The surface that this nanobody covered on its target, a stationary phase growth adaptation protein from Gammaproteobacteria, consisted mainly of a helical stretch and the strands beside it. The helix offered a mix of hydrophobic and charged side chains, while one strand presented backbone groups available for hydrogen bonding.

Target sequence: MIYWNDFVCDGITYPLKHLHPEIWEFTQAAKGDKPEKVYKIRIIYSLHCFTVKGGTKLPYSDNRETRSFCFTRYEDSKMLPEIIKTLEAGYVYHTGRQNFLRIDQGTAKEYEVFFTVTRTQGVDLQIYIQSAYLRTRGHTPKAGKIRFAIIAYNTLIGKKISPPRR

Starting nanobody: QVQLVESGGGLVQAGGSLRLSCAASGLTVSTAILGWFRQAPGKEREFVAAIGRGGNTRYADSVKGRFTISRDNSKNTQYLQMNSLKPEDTAVYYCAAIAYIGPSSATLRFYWGQGTQVTVSS

Predicted structure:
């Protein structure tokens, strides 16, 4: 299971419990003949949500790689658990392969959250937060939007999600 | 136009209490993520508290047990009750909201108030 140890630097502890696995009960409202549906969704976070690539003096490792702890990403990540839960009433961008949300900061910079949704044992679905960072270079992927509820339902029944029209 | 307007800041003695208010217009607080941040002189802005769409609350460790975030959907307003204030709580406090920019958007936006000064004297 992905539980992140707190980061300790110069005698100061930086807690990471906000990025530990969480069960979220997503409720899809009743519509027409279909009754209300409650999904149990496990949300888990990658190392990339609070680290950056490359040679630094602040190493942080999981079982597969060592990265560098990033204080900026760490602070930005404190709102991630609540940002993800906005999916209940919202749309996501979907490229056919990836899902993402954008949070406009009112400047030229945007915070982007990339994630996948899969079936899993023990709960209905798992959301894996692959990365979350402030975009400073490159282009946001071109993508159409789709309601999260459609992604959840189709994933649960094993149906593929076609790229939405842009 | 979205506006967030803070009130309730001021000067208070250590051990005292203040209640900050943040009235919203142009967005609906019941569908937003709401929060408070603060910035002390010479320091970076830091997270204080948040309340999510479902009512779950989160607090910075430095304020847990002393501060309470809440909202009143009928008044479209959020609050930060600050008790047992310490000189280290002195800062400009900013209310914040994260909401979708439109009903069919996959883009959220971070909205900020202009800030209100809280000064805690010894």
């Amino acid at each position: 299971m992905i539980y992140w140890n707190d980061f300790v630097c110069d005698g100061i502890t930086y807690p990471l419990k906000h990025l530990h696995p969480e069960i979220w009960e997503f409720t899809q409202a009743a519509k027409g003949d279909k009754p209300e549906k409650v999904y149990k969704i496990r949300i888990i976070y990658s190392l990339h949500c609070f680290t950056v690539k490359g040679g630094t003096k602040l190493p942080y490792s999981d079982n597969r790689e060592t990265r560098s702890f990033c204080f900026t990403r760490y602070e930005d990540s404190k709102m991630l658990p609540e940002i993800i839960k906005t999916l209940e009433a919202g749309y996501v961008y979907h490229t056919g392969r990836q899902n993402f949300l954008r949070i406009d900061q009112g400047t030229a910079k945007e915070y982007e959250v990339f994630f996948t949704v899969t079936r899993t044992q023990g709960v209905d679905l798992q959301i894996y937060i692959q990365s979350a960072y402030l975009r400073t270079r490159g282009h946001t992927p071109k993508a159409g939007k789709i309601r999260f509820a459609i992604i959840a339902y189709n994933t649960l029944i094993g149906k593929k999600i076609s790229p939405p029209r842009r | 136009q979205v506006q967030l307007v803070e009130s309730g800041g001021g000067l208070v003695q250590a051990g005292g209490s203040l209640r900050l208010s943040c009235a919203a217009s142009g967005l609906t607080v019941s569908t937003a993520i709401l929060g408070w941040f603060r910035q002390a002189p010479g320091k970076e802005r830091e997270f204080v508290a948040a309340i999510g769409r479902g009512g779950n609350t989160r607090y910075a460790d430095s304020v847990k047990g002393r501060f309470t975030i809440s909202r009143d959907n009928s008044k479209n307003t959020q609050y930060l009750q600050m008790n047992s204030l310490k000189p280290e709580d002195t800062a400009v406090y900013y209310c914040a909201a994260i909401a979708y920019i439109g009903p069919s958007s996959a883009t959220l936006r971070f909205y900020w108030g202009q800030g209100t000064q809280v000064t805690v004297s010894s």

Residues are numbered sequentially along each chain, with no antibody numbering scheme. All structures and binding effects described here were computed, and it would take experiments to confirm them.

In the starting model, the binder's Phe37, Phe47, Ala50 and Ile98 gathered around Met79 of the target helix, with CDR1 and CDR2 reaching further along it. CDR3 lay across the target's Tyr91 to Tyr93 and paired its backbone with that of Arg102 and Asp104. This nanobody was the initial working design, and each variant was built on and compared with the working design of the moment.

The first variant, with tyrosine in place of Arg58 in CDR2, scored about level with the start. The arginine had formed salt bridges with the target's Glu22 and Glu82 and packed against Pro81 and Glu82, but it also sat near the like charge of Lys85. Tyrosine kept the packing on Glu82 and hydrogen-bonded to it. Giving up the salt bridges may have been offset by relief of that repulsion. The mutation was not kept.

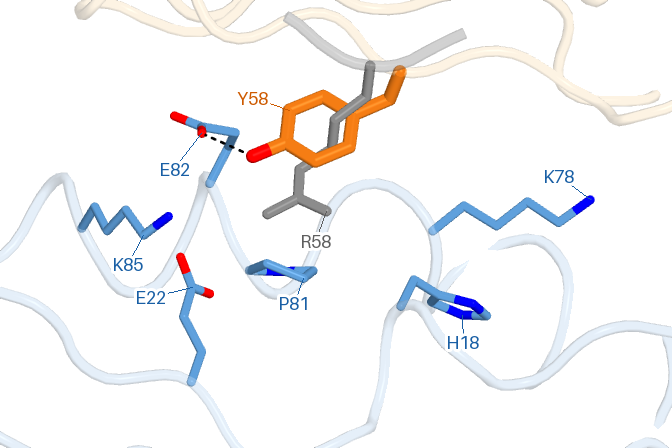
Tyrosine in place of the binder's Arg58 near the target's Glu22, Pro81, Glu82 and Lys85, with the old side chain in gray, the new one in orange and target residues in blue. Dashes in these pictures mark polar contacts in a single prediction; only those that persist from model to model count as bonds in the text.

Valine in place of Leu108, in CDR3, was predicted to destabilize the complex. Leucine had packed against both Thr86 on the target helix and Ile103 on the strand. The shorter valine retained the backbone hydrogen bonds to the target's Arg102 and Asp104 but no longer reached Ile103, and the nanobody shifted its pose. The leucine's reach probably helped to seat the loop between helix and strand.

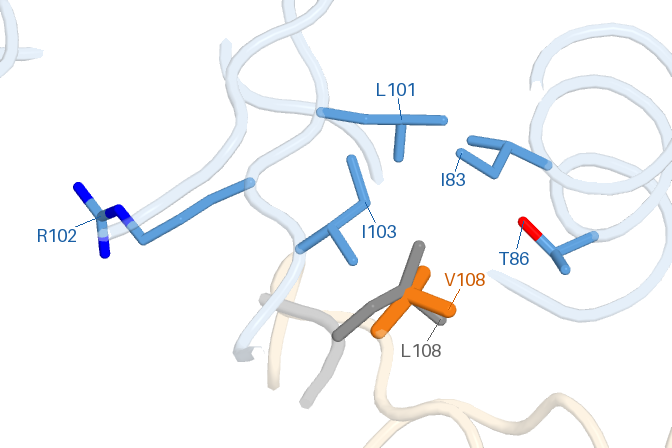
Valine in place of the binder's Leu108, with the target's Thr86, Leu101, Arg102 and Ile103.

Leucine in place of Arg58 made no appreciable difference to the prediction. It abandoned the arginine's contacts with the target's Glu22, Pro81 and Glu82 and leaned instead on Lys78, whose long side chain offers some hydrocarbon surface. As with tyrosine, attraction and repulsion had been removed together, which may explain the even result. Arginine stayed.

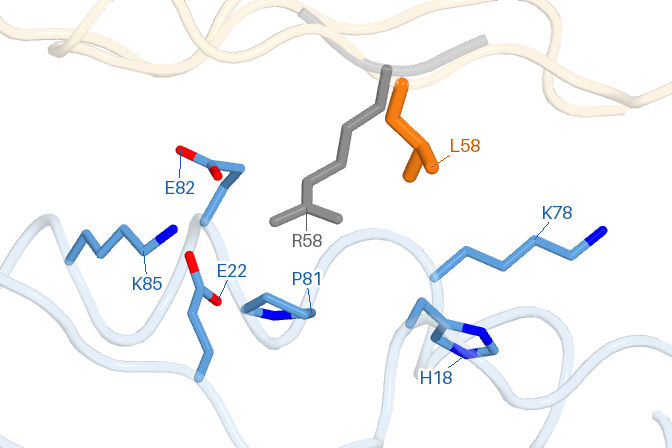
Leucine in place of the binder's Arg58, among the target's Glu22, Lys78, Pro81, Glu82 and Lys85.

With aspartate in place of Ser104 in CDR3, the design came out neither ahead nor behind in the prediction. Serine had rested against the target's Tyr91 and used its backbone to hydrogen-bond to Lys145. Aspartate lost the packing and kept the backbone bond, but its charge formed no salt bridge with the lysine, so the serine was retained.

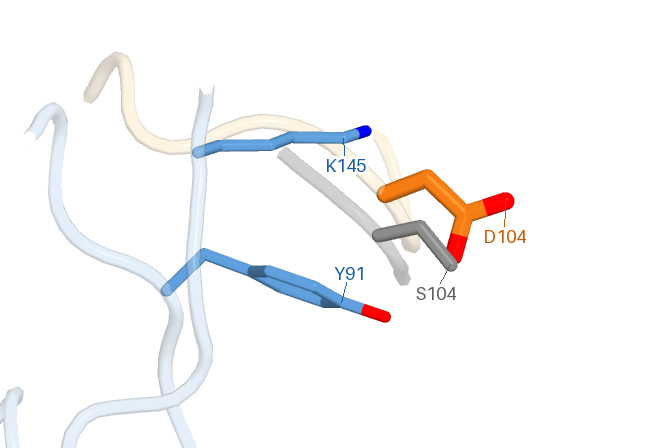
Aspartate in place of the binder's Ser104, beside the target's Tyr91 and Lys145.

Glutamine in place of Thr107, also in CDR3, was predicted to be advantageous. Threonine had hydrogen-bonded to the target's Tyr93 and packed on Arg102. Glutamine kept that packing and exchanged the Tyr93 bond for one to the backbone of Arg102. Its longer side chain plausibly added a useful tie to the strand with which the loop was already paired. Although the binder's Tyr100 lost its bond to the side chain of the target's Thr86, this variant became the working design.

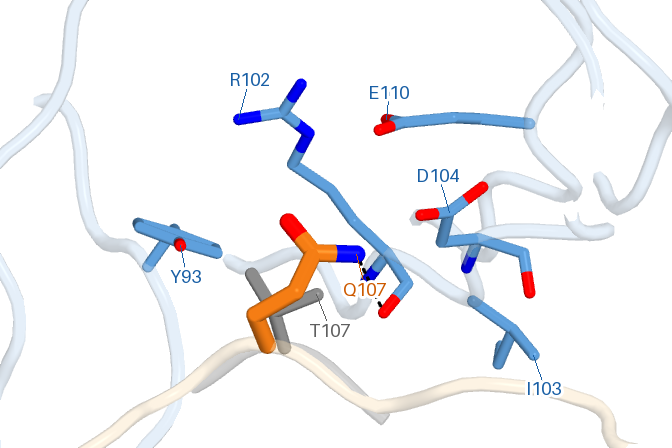
Glutamine in place of the binder's Thr107, with the target's Tyr93, Arg102, Asp104 and Glu110.

A variant carrying phenylalanine in place of Ala50, in CDR2, scored below the new working design. Alanine had touched the target's Met79, and the ring reached both Met79 and Glu82. However, the binder's Phe47 lost its packing on Met79, and Arg58 its packing on Glu82. The larger side chain seemed to displace its neighbors from a patch that was already well occupied.

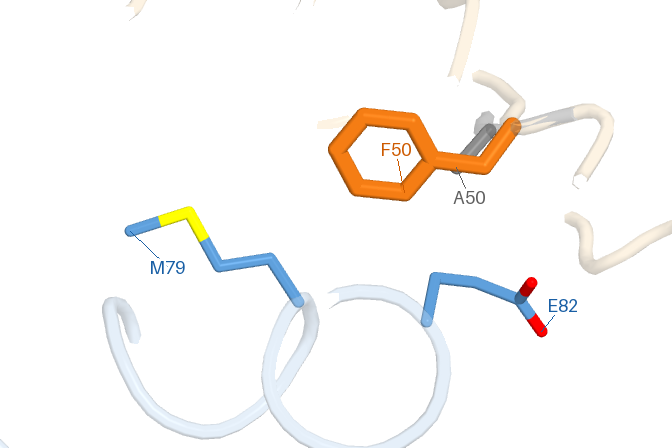
Phenylalanine in place of the binder's Ala50, against the target's Met79 and Glu82.

Valine in place of Tyr100, together with valine in place of Ser104, came out far behind in the prediction. The tyrosine had packed on the target's Thr86 and Gly90 and hydrogen-bonded to the Thr86 backbone, whereas its replacement found no lasting contact. The binder's Val104 packed on the target's Tyr91 but lost the backbone bond to Lys145, and Gln107 let go of the Arg102 backbone. Removal of the aromatic ring was a plausible cause, though the two CDR3 mutations could not be judged separately.

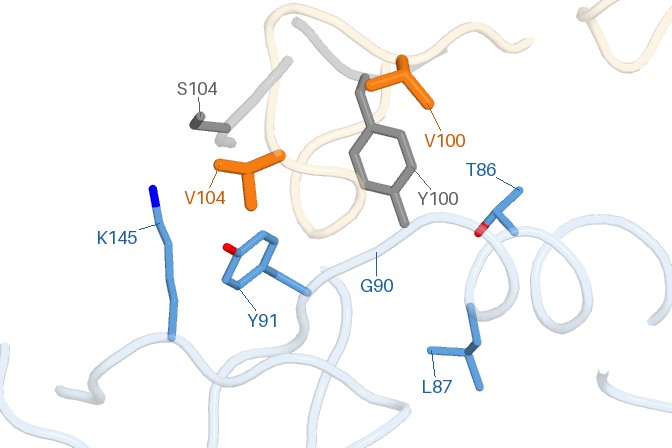
Valines in place of the binder's Tyr100 and Ser104, with the target's Thr86, Gly90, Tyr91 and Lys145.

Tyrosine in place of Arg58 was then tried on the design containing Gln107, and here it was predicted to be damaging. It again traded the salt bridges with the target's Glu22 and Glu82 for a hydrogen bond to Glu82, and again lost the packing on Pro81. These contacts did not explain why a previously tolerated exchange now carried a cost, but the result cautioned against assuming that an effect transfers between backgrounds.

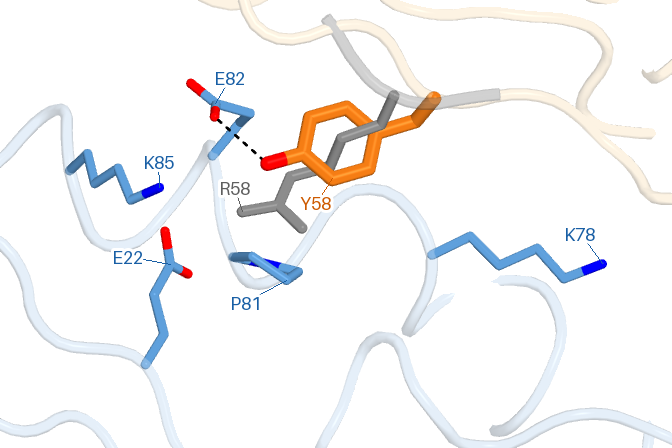
Tyrosine in place of the binder's Arg58 in the Gln107 design, near the target's Glu22, Pro81, Glu82 and Lys85.

Valine in place of Ile33, in CDR1, came out ahead in the prediction. Isoleucine had packed on Glu82, Ile83 and Thr86 of the target helix, while valine touched only Glu82. The binder's Tyr100 also lost its bond to the Thr86 backbone. These losses offered no obvious reason for a gain, although a smaller side chain may have let the surrounding loops settle more comfortably. Val33 joined Gln107 in the working design.

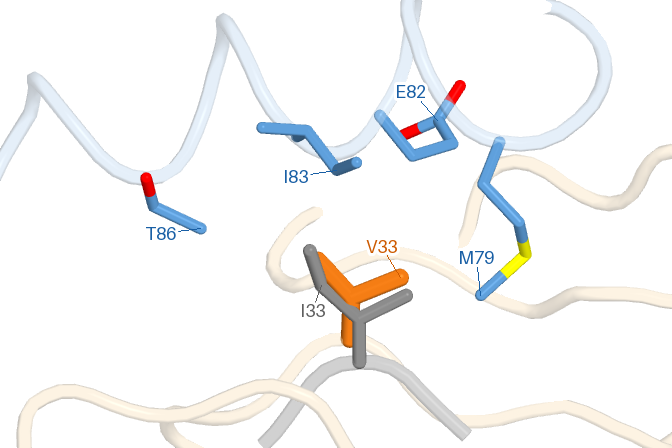
Valine in place of the binder's Ile33, facing the target's Met79, Glu82, Ile83 and Thr86.

Lysine in place of the binder's Pro103 was predicted to be tolerated, without any benefit. This CDR3 position only grazed the target's Tyr91 with either residue. With so little of the target in reach, the added charge apparently had nothing to engage, and the proline remained.

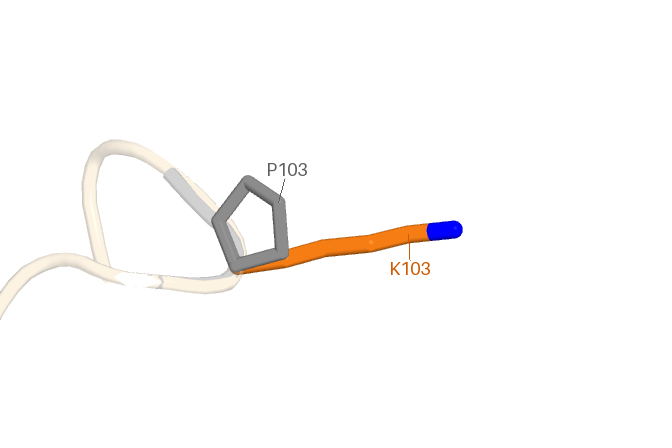
Lysine in place of the binder's Pro103, with no target residue near enough to be drawn.

Combining lysine in place of Arg58 with serine in place of Tyr100 was expected to hurt a great deal. Lysine preserved the positive charge but not the salt bridges with the target's Glu22 and Glu82, and merely brushed the latter. Serine had no stable contact where tyrosine had packed on Thr86 and Gly90 and, in this working design, bonded to the Tyr91 backbone. The binder's Ile98 also came away from the target's Met79. Either mutation could have contributed, but this was another heavy predicted loss involving a small residue at position 100.

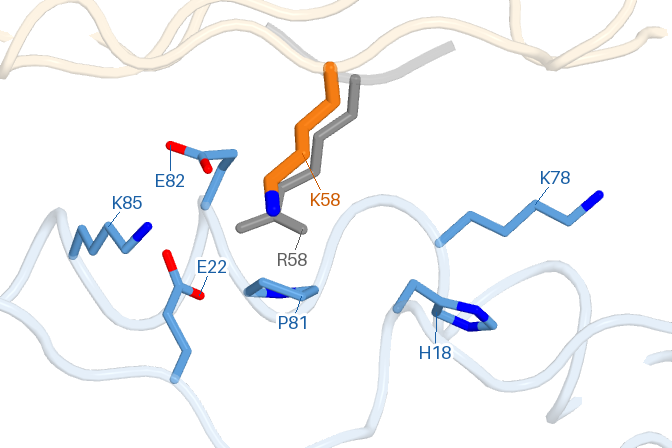
Lysine in place of the binder's Arg58, with the target's Glu22, Pro81, Glu82 and Lys85.

The variant with phenylalanine in place of Leu108 scored far below the working design. Locally it looked reasonable, since the ring kept the leucine's packing on the target's Leu101 and Ile103, added Thr86 and preserved the backbone pairing. Elsewhere, the binder's Phe47 and Ala50 lost Met79, and Gln107 lost its bond to the Arg102 backbone. The ring may have been too bulky to fit without disturbing the rest of the interface. Taken with the valine result, this suggested a site closely matched to leucine.

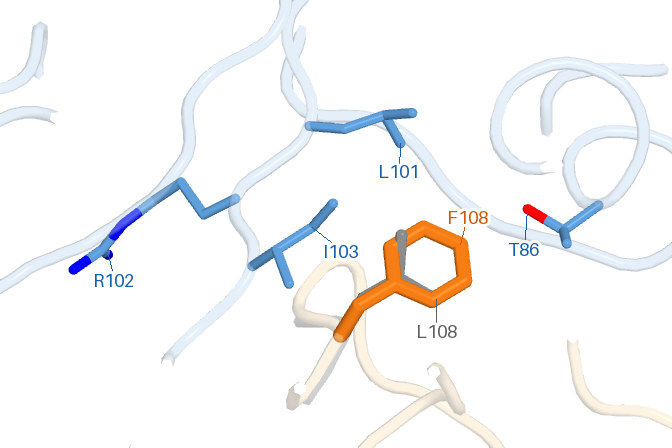
Phenylalanine in place of the binder's Leu108, among the target's Thr86, Leu101, Arg102 and Ile103.

Tryptophan in place of Tyr100 was predicted to destabilize the complex. It still packed on the target's Thr86 and Gly90 and extended to Leu101, but the hydrogen bond to the Tyr91 backbone disappeared, as did the contact between the binder's Leu108 and Leu101. Aromatic character alone was apparently insufficient, and tyrosine's size and hydroxyl group probably both suited this spot.

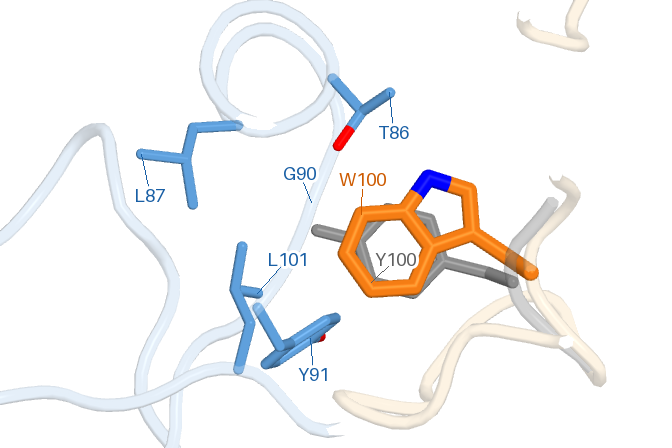
Tryptophan in place of the binder's Tyr100, with the target's Thr86, Gly90, Tyr91 and Leu101.

Glycine in place of Ser104 left the prediction essentially unchanged. The backbone bond to the target's Lys145 survived, as it had with aspartate, suggesting that the serine side chain mattered little. The binder's Tyr100 regained its bond to the Thr86 backbone and Gln107 gained one to the target's Glu110, but these brought no net advantage and the mutation was set aside.

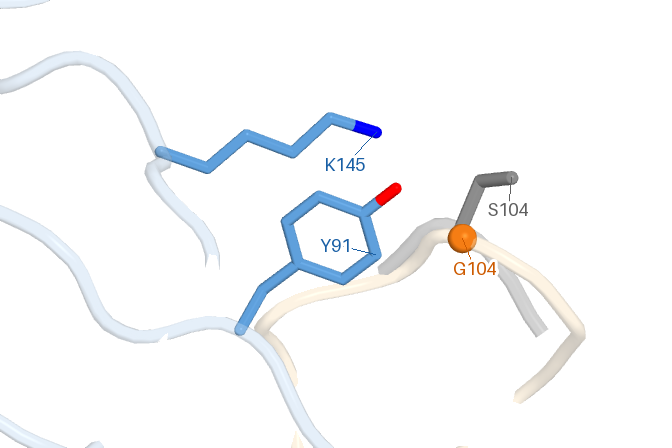
Glycine in place of the binder's Ser104, next to the target's Tyr91 and Lys145.

Serine in place of Asn56 in CDR2, paired with isoleucine in place of Phe110 in CDR3, scored above the working design. Asparagine had only skimmed the target's Glu22, Glu82 and Lys85, whereas serine hydrogen-bonded to Glu82 and Lys85, fitting for a hydroxyl that can both donate and accept. Isoleucine, a residue well suited to strands, preserved the phenylalanine's packing on the target's Ile103 and Gln105 and its backbone pairing with Asp104. The binder's Ile98 also gained packing on Ile103, while Tyr100 bonded to the Thr86 backbone and Gln107 to the Arg102 side chain. Neither mutation was tested alone, so the credit belonged to the pair, and both entered the working design.

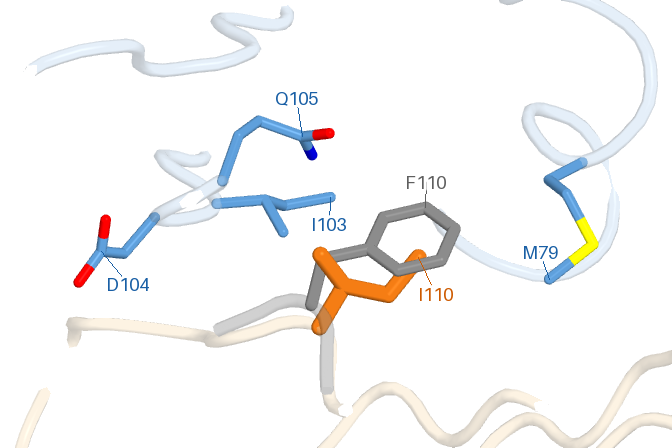
Isoleucine in place of the binder's Phe110, with the target's Met79, Ile103, Asp104 and Gln105.

Lysine in place of Arg109, in CDR3, scored on a par with that design. It still packed against the target's Asp104 but lost the arginine's salt bridge to it, and the binder's Leu108 slipped off Thr86. The salt bridge therefore seemed to contribute little, but with nothing gained, arginine was kept.

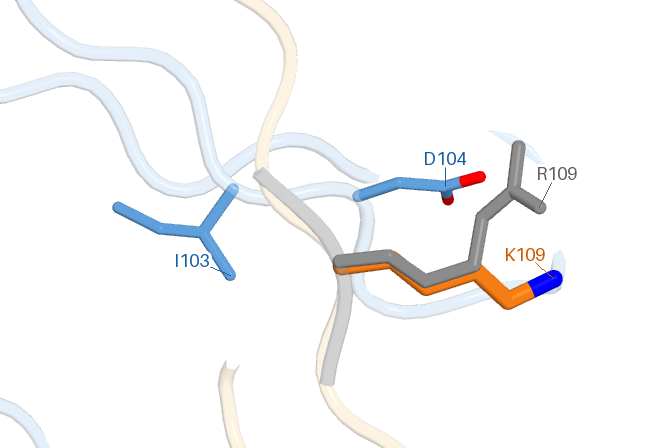
Lysine in place of the binder's Arg109, beside the target's Ile103 and Asp104.

The best design overall thus differed from the start by Val33, Ser56, Gln107 and Ile110. It came out far ahead of the starting nanobody in the prediction, and its interface was modelled with confidence.

Final nanobody: QVQLVESGGGLVQAGGSLRLSCAASGLTVSTAVLGWFRQAPGKEREFVAAIGRGGSTRYADSVKGRFTISRDNSKNTQYLQMNSLKPEDTAVYYCAAIAYIGPSSAQLRIYWGQGTQVTVSS

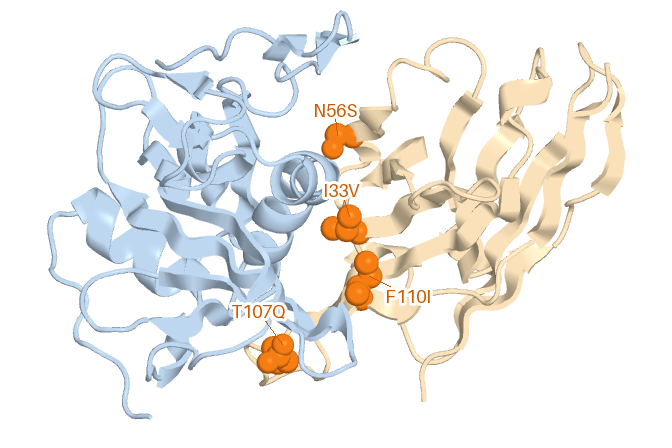
The whole final complex, with the target in pale blue, the binder in pale orange and the side chains that differ from the start as orange spheres.

Taken together, the predictions favored a binder that held the target's helix and neighboring strand at once. On the strand side, that meant CDR3 backbone pairing with the target's Arg102 and Asp104, a leucine at binder position 108 reaching Thr86, Leu101 and Ile103, and a glutamine at 107 bonding to Arg102. Tyrosine was preferred at 100, where it covered the target's Thr86 and Gly90 and bonded to nearby backbone.

On the helix, the favored arrangement surrounded the target's Met79 with the binder's Phe37, Phe47 and Ile98, while keeping alanine at 50 and valine at 33. The charged patch around the target's Glu82 was served by Arg58, which no replacement bettered, and by Ser56, favored in combination with a hydrophobic isoleucine at 110. Binder positions 103, 104 and 109 accepted the single mutations tried without a predicted gain. The changes to avoid were aromatic bulk at 50 or 108, a shorter side chain at 108, tryptophan at 100 and probably small residues there too.